Q: The target is a glutathione-specific gamma-glutamylcyclotransferase from Pseudomonadota.

Target sequence: MDFKQKDIWVFAYGSLLWNPGFSYVDSNAALLRGYHRSLCIYSHRYRGTPNLPGLVVGLDNGGSCRGVAYKVPAASASQVLRSIDRREILYNVYTRKNLRVKLYEKGTIGRSVMAFTYVANRKDPQYASKINIEEKIKLIKQGKGSMGSSIDYVKKTVQFLDHIGLPDTNLEVFLSLLLSNERK

Starting design, an 89-residue minibinder: MLKISDDPEEELRSLAEFLRESAGKDKAAMREEILAFFREVARERGEEGFLEVLKIFLDAQEEVFREYGGDTDFAGSLAASAYRQVFGE

Structure prediction before any mutation:
């Protein structure tokens, strides 16, 4: 058993990127291998409704994902994890895992830390298995919920990743496909 | 090796197989083959046909990520390059 309190890391890849909702003492660009960012989670409340769901991102099996690792001091670690758990696993849509990520510090040092993150629960009904790009486009166009539209969610995610120098090029192309359909 | 197909399921399978077989191969040659394929699609089917095939390509990438863990950055760069070929960047 580990008896010592110590600082933790939280790996953000979705809304935690621009709205962590907790205090942190450091942040680094980070790489997670073995999972990729995917619009694989139905949104029935924040970015859609039960009748007209949208989509939000989750971490799905395979590939890699660039995001931000936030360092949380030991003194608040338990409180922060409870807060994120309440936000992220209330409906069993995500599973918390403690995974190795590589940190990018000035000059691409590449040291690894263990970070808490929230992967898609592929057994949950909100996991959008077996939907293709066309179906994702339809869901994103229709989804409007208590935190805004699913389109705004995708734009915000792309824009933030571009701003911090960690573009997700697949998501950029997806957004371009969404917007080209809108103009035609 | 890549050929245009009127059957979306066949096209998905063909693109996914191409991406799987390209592991460990010369990425520059692989990139050129995919871009030549998309130029041919644009020539034969115009912009709308190109966009339909691009959607199928993104689906193929997703399938490959789930199976092999793939290089997400490389796959994303192929999609972005193909998109630019039609939309003038």

How does the design sit?

A: Every structure and effect described here is a computer prediction, not a measurement. The binder presents helices 3 and 4. Its L51, L54, K55 and L58 cover a hydrophobic patch on the target's helices, formed by I133, I137, V173 and L177, while its E62 and F65 meet the target's H36 on a strand. Salt bridges join binder K55 to target E134, binder R66 to target D60, and binder D73 to the target's own R66. Each round is compared with the working design, the best so far.

Q: Would ordering Y83L give me a better binder than the starting one?

A: Yes, a better binder is predicted. In helix 4, the tyrosine rests on the target's S176, whereas the leucine reaches V173. Binder F65, D73 and S77 also gain contacts, so the smaller hydrophobic side chain may let the helix settle closer. Y83L enters the working design.

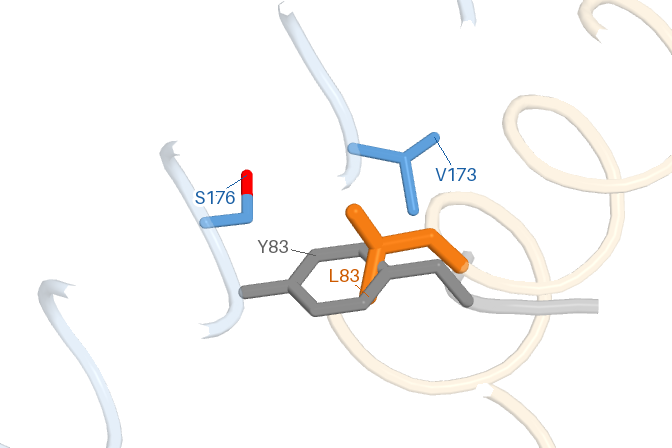
Y83L with target V173 and S176, showing the old side chain in gray, the new one in orange and target residues in blue. Throughout, dashed lines are the polar contacts of just the one model drawn; the text counts only contacts that most of the models share.

Q: After D73H, does the binder hold the target more or less avidly?

A: Apparently neither; predicted binding looks unchanged. Histidine trades the salt bridge with target R66 for a hydrogen bond, still lies against that arginine, and adds a backbone hydrogen bond to target T169. These may offset the lost charge pair. D73 stays.

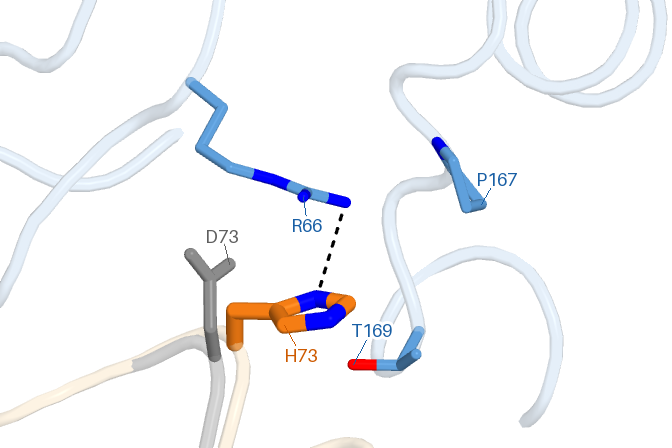
D73H with target R66, P167 and T169.

Q: Does L51Y+K55P+F65L+S77R leave the target bound more firmly than the working design does?

A: No, far less firmly in the prediction. Y51 keeps its contact with target L177 and L65 with H36, but P55 loses the E134 salt bridge and probably strains helix 3. R77 brings positive charge near target R66, whose salt bridge to binder D73 disappears. The blame cannot be divided, and none is kept.

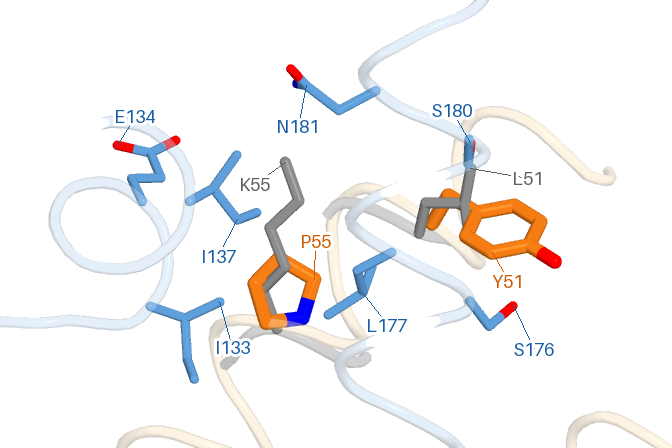
K55P and L51Y with target I133, E134, I137, S176, L177, S180 and N181.

Q: Does K55R+R66I+D71E+A80L damage binding?

A: It does; predicted binding suffers badly. R55 preserves the bridge to target E134, but I66 gives up the bridge to D60 and a hydrogen bond to Y127. E71, in a loop, has no lasting contact, while L80 gains packing on target T169, E172 and V173. The lost charge pair is a plausible cause, though not isolated. All are dropped.

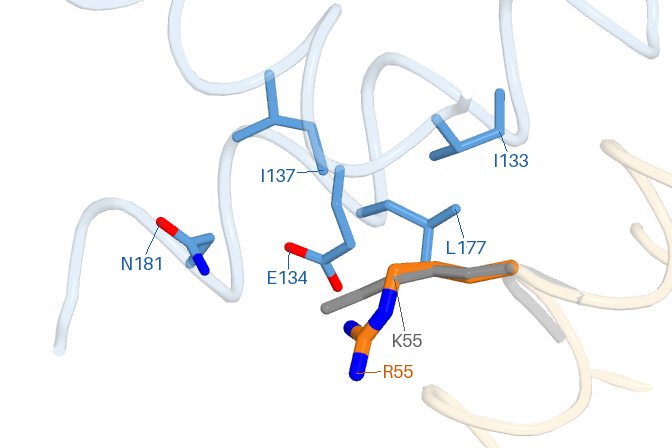
K55R with target I133, E134, I137, L177 and N181.

Q: Is L54V+K55F+G70S+D71Y likely to gain or lose affinity?

A: It is predicted to lose a great deal, and no reliable binding arrangement emerges. Binder L54 ordinarily touches target V173, and loop residues 70 and 71 only graze the target. Phenylalanine cannot reproduce K55's bridge to target E134, but the cause remains uncertain. The working design stands.

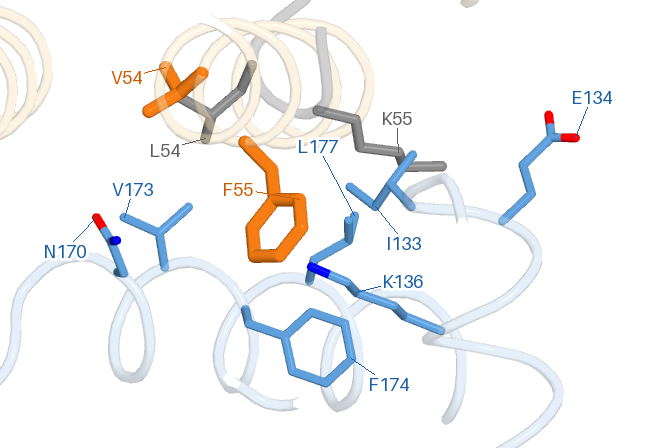
K55F and L54V with target I133, E134, K136, N170, V173, F174 and L177.

Q: Would E52H+Q61E+E62H+A79R be a better binder to order?

A: No, it is predicted to be far worse, with no dependable placement on the target. The set alters binder Q61 and E62, which hydrogen-bond to target N170 and H36, and puts a long charged residue where A79 meets target V173. Any of these could outweigh removing E52's charge from beside target E134. None carries forward.

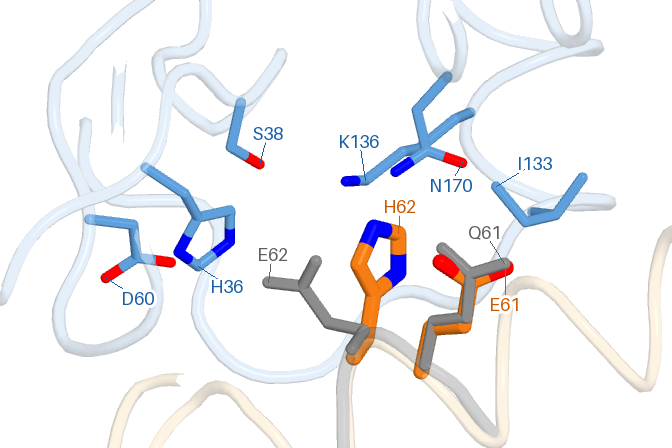
E62H and Q61E, laid onto the earlier design's pose, with target H36, S38, D60, I133, K136 and N170.

Q: With L58V, is binding more or less avid?

A: Neither, according to the prediction. The shorter side chain in helix 3 keeps target I133 but no longer reaches V173, and binder Q61 loses its hydrogen bond to N170. New backbone hydrogen bonds from binder F65 and T72 may compensate. L58 remains.

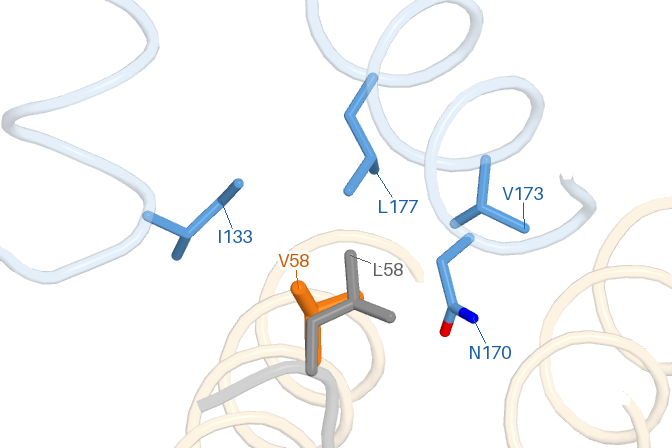
L58V with target I133, N170, V173 and L177.

Q: Does E48H hold the target more firmly?

A: No, just as firmly in the model. Binder E48, in helix 3, forms a salt bridge with target R183, while histidine makes no persistent contact. That bridge appears dispensable, as exposed charge pairs often are. The mutation is not adopted.

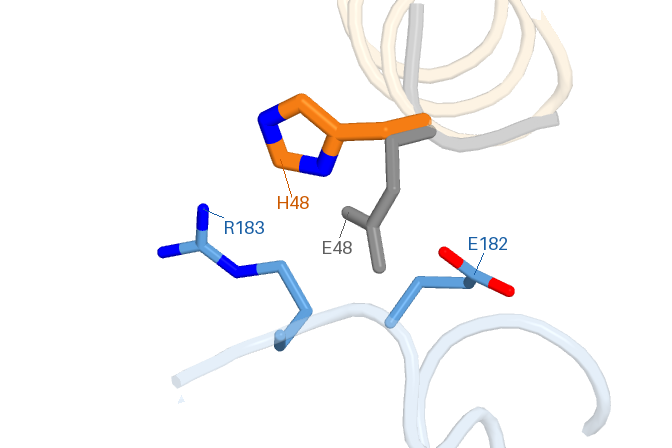
E48H with target E182 and R183.

Q: Does G70S harm binding?

A: It does; predicted binding suffers. Glycine in this loop brushes target G63 and S64, and serine brushes only G63. Binder F65 exchanges its packing on G63 for a backbone hydrogen bond and touches target N170. These small shifts do not clearly explain the loss. G70 stays.

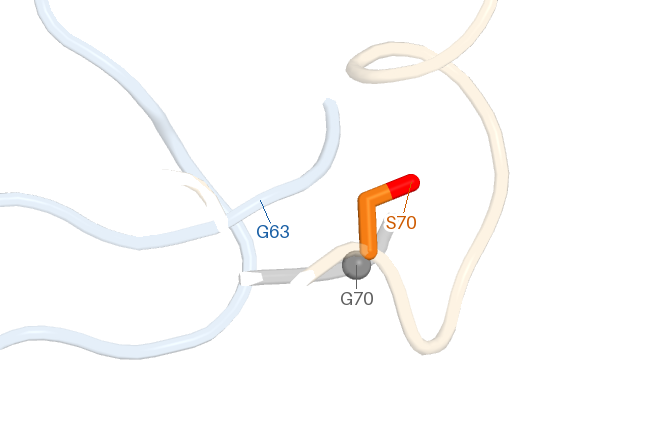
G70S with target G63.

Q: Should I expect E52Y+L58F+Q61N+A79D to gain or lose affinity?

A: Expect a large loss; the prediction finds no trustworthy pose. F58 adds bulk where leucine fits against target I133 and V173, N61 shortens the side chain that reaches N170, and D79 puts charge where alanine meets V173. Crowding or buried charge could be responsible, but nothing separates these from E52Y. The set is discarded.

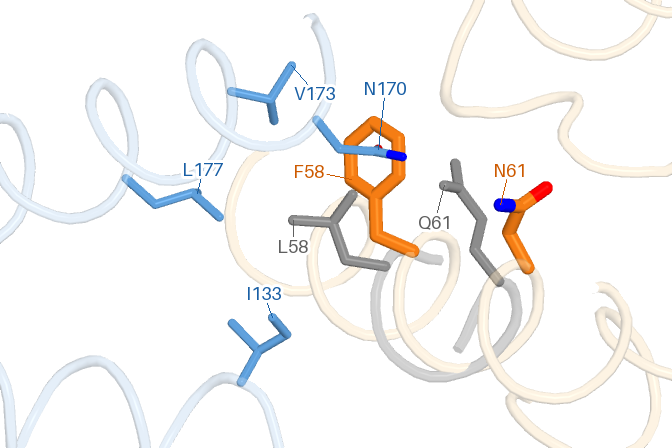
L58F and Q61N, laid onto the earlier design's pose, with target I133, N170, V173 and L177.

Q: Would ordering E52S get me a better binder?

A: No, an equivalent one is predicted. Serine removes a negative charge in helix 3 close to target E134 and makes no regular contact itself. The apparent repulsion seems to cost little, and E52 stays.

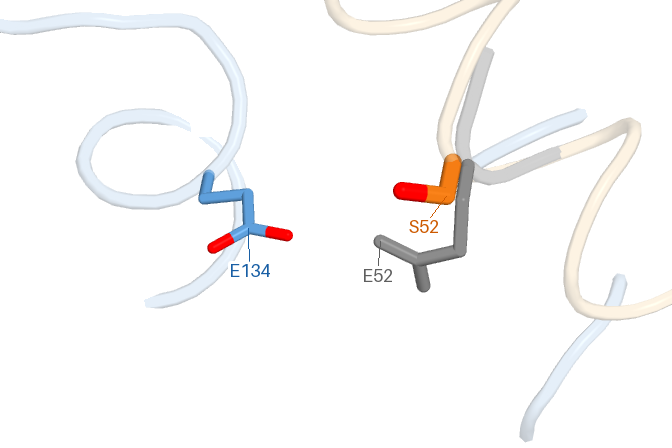
E52S with target E134.

Q: After G70Y, is the target bound more or less avidly?

A: Predicted binding looks unchanged. Where glycine only grazes the target, the tyrosine residue hydrogen-bonds through its backbone to S64. However, binder Q61 loses target N170 and L83 loses V173, so gains and losses may cancel. The serine result therefore cannot mean that only glycine fits here. G70 is retained.

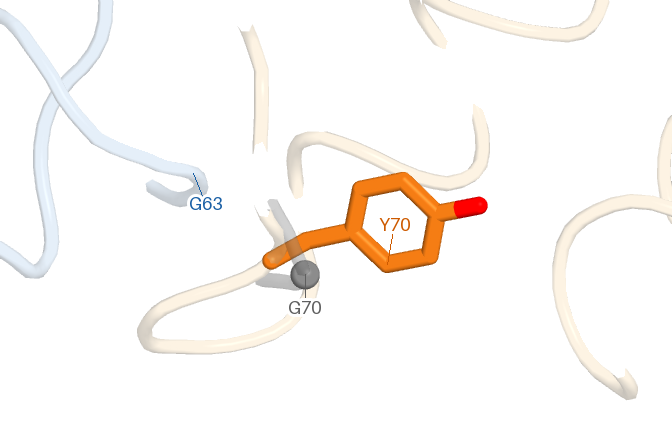
G70Y with target G63.

Q: Does D73P give a firmer hold than the working design?

A: No, the predicted hold is far weaker. Proline loses both the salt bridge and the packing with target R66, and neighboring binder T72 loses contacts with target S64. Since histidine is tolerated, charge alone is an unlikely explanation; proline may distort helix 4 as well as abandoning the arginine. It is rejected.

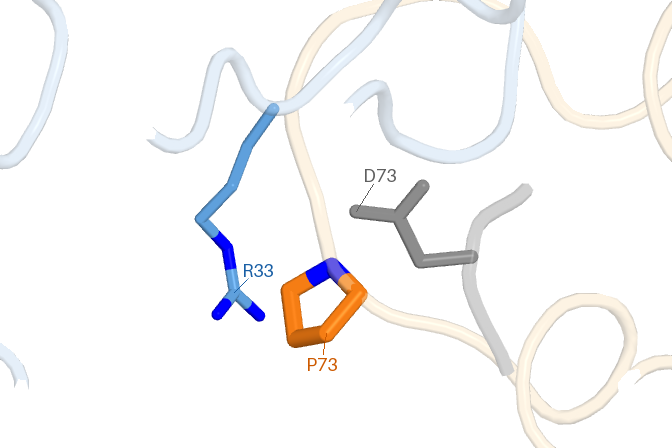
D73P, with the old binder laid onto the new pose, and target R33.

Q: Does E52N damage binding?

A: It doesn't; predicted binding is stable. Asparagine removes the like charge and only skims target E134. As with serine, neutralizing this position brings no evident benefit, so the working design is unchanged.

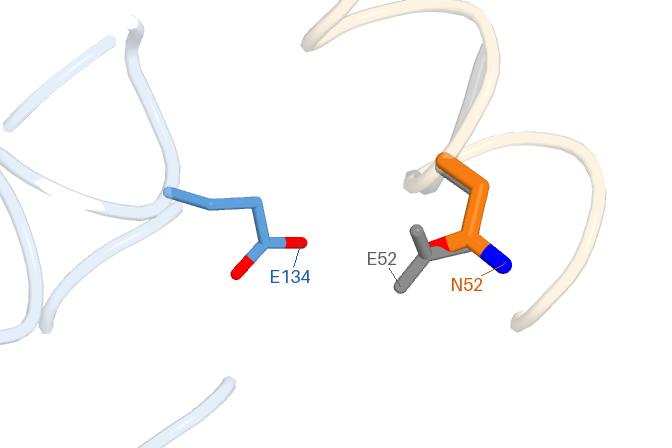
E52N with target E134.

Q: Is L54Y likely to gain or lose affinity?

A: It is predicted to lose heavily. Tyrosine keeps leucine's contact with target V173 and adds a hydrogen bond to N170, but the binder shifts. Its K55 leaves target I137, L58 leaves V173, and D73 stops packing on target R66 and forms a salt bridge with R33. The ring is probably too large for the original fit. L54 stays.

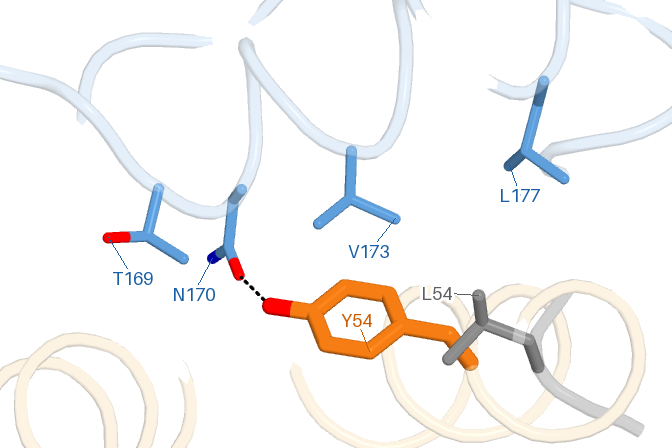
L54Y with target T169, N170, V173 and L177.

Q: Would ordering S14I+F65V+T72N+D73E give me a better binder?

A: Yes, the prediction is for a better one. V65 keeps target H36 and touches G62 instead of G63. N72 retains a hydrogen bond to target S64's backbone and adds one from its own backbone to N170. E73 preserves the salt bridge and packing with target R66, while position 14, in helix 1, has no steady contact before or after.

Binder L54 and K55 lose some hydrophobic contacts, so a better fit along the target's strands may be the source of the gain. No single mutation can be credited, and all four join the working design.

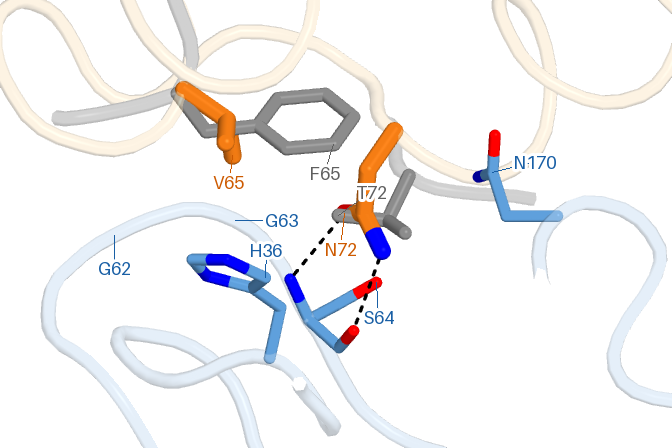
F65V and T72N with target H36, G62, G63, S64 and N170.

Q: With K55T+D59N+Q61P+L83H, is binding more or less avid?

A: Much less avid, the prediction suggests, and no credible pose remains. T55 cannot form the salt bridge to target E134, N59 alters the residue that hydrogen-bonds to I133's backbone, and P61 removes the side chain bonding to N170 while probably bending helix 3. Binder L83 by now only grazes target S176. The effects cannot be separated, and none is kept.

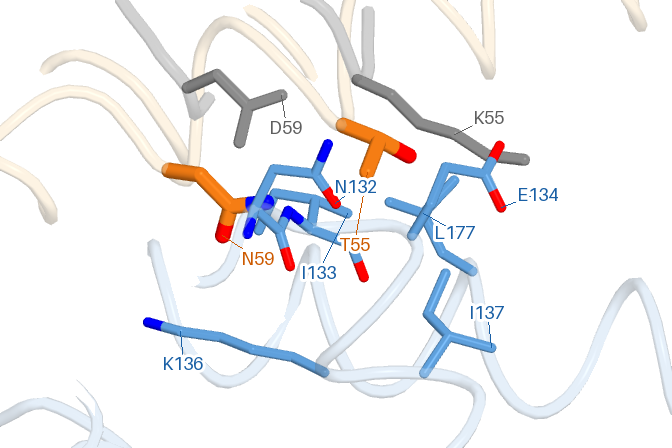
K55T and D59N, laid onto the earlier design's pose, with target N132, I133, E134, K136, I137 and L177.

Q: Does V65H+G70Q+N72Q+S77T leave the target bound more firmly?

A: No, far less firmly in the model. H65 keeps target H36 but loses G62. The longer Q72 loses the hydrogen bonds to target S64 and N170, and binder Q61 also lets go of N170. Positions 70 and 77 remain marginal contacts. The broken hydrogen bonds are a plausible cause, though no mutation is isolated. The set is dropped.

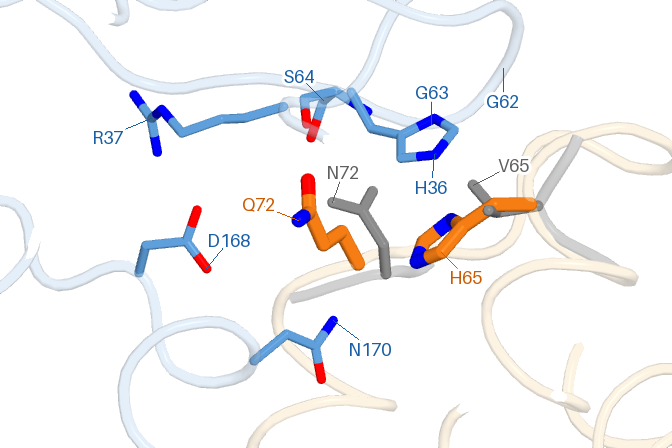
V65H and N72Q with target H36, R37, G62, G63, S64, D168 and N170.

Q: Which design is best overall?

A: The one carrying S14I+F65V+T72N+D73E+Y83L. It is predicted to bind far better than the starting design, with a confidently modelled interface.

Its sequence: MLKISDDPEEELRILAEFLRESAGKDKAAMREEILAFFREVARERGEEGFLEVLKIFLDAQEEVVREYGGDNEFAGSLAASALRQVFGE

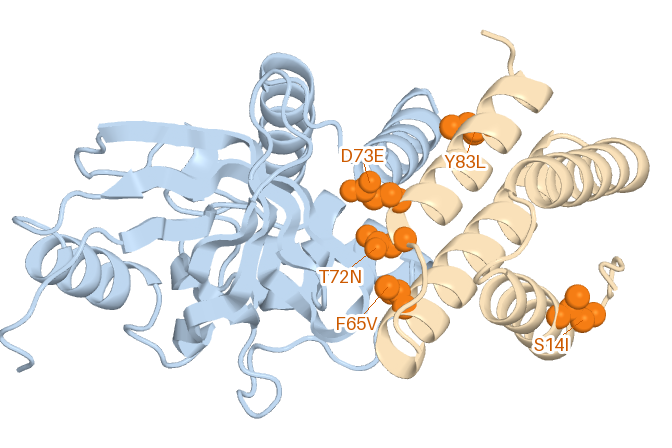
The whole final complex, with the target in pale blue, the binder in pale orange and side chains that differ from the start as orange spheres.

Q: What does this target want from a binder?

A: The predictions favor modest hydrophobic side chains facing the target's I133 and V173: leucine or valine at binder position 58, alanine at 79, and leucine rather than tyrosine at 54 and 83.

Around these, the best design pairs binder K55 with target E134, binder R66 with target D60, and binder E73 with target R66, although aspartate or histidine also serves at 73. Binder D59, Q61, E62 and N72 hydrogen-bond to the target's I133 backbone, N170, H36 and S64 backbone, respectively, and binder V65 rests on H36. Many of these positions change only in groups, so their individual importance is uncertain.

The predictions disfavor proline at 73, serine at 70 and a large ring at 54. Less directly, they argue against proline in helix 3, charge at 79 and replacing several polar contacts at once. The single substitutions tried at 48 and 52 make little predicted difference, and an added hydrogen bond appears to be of no help when it displaces the surrounding fit.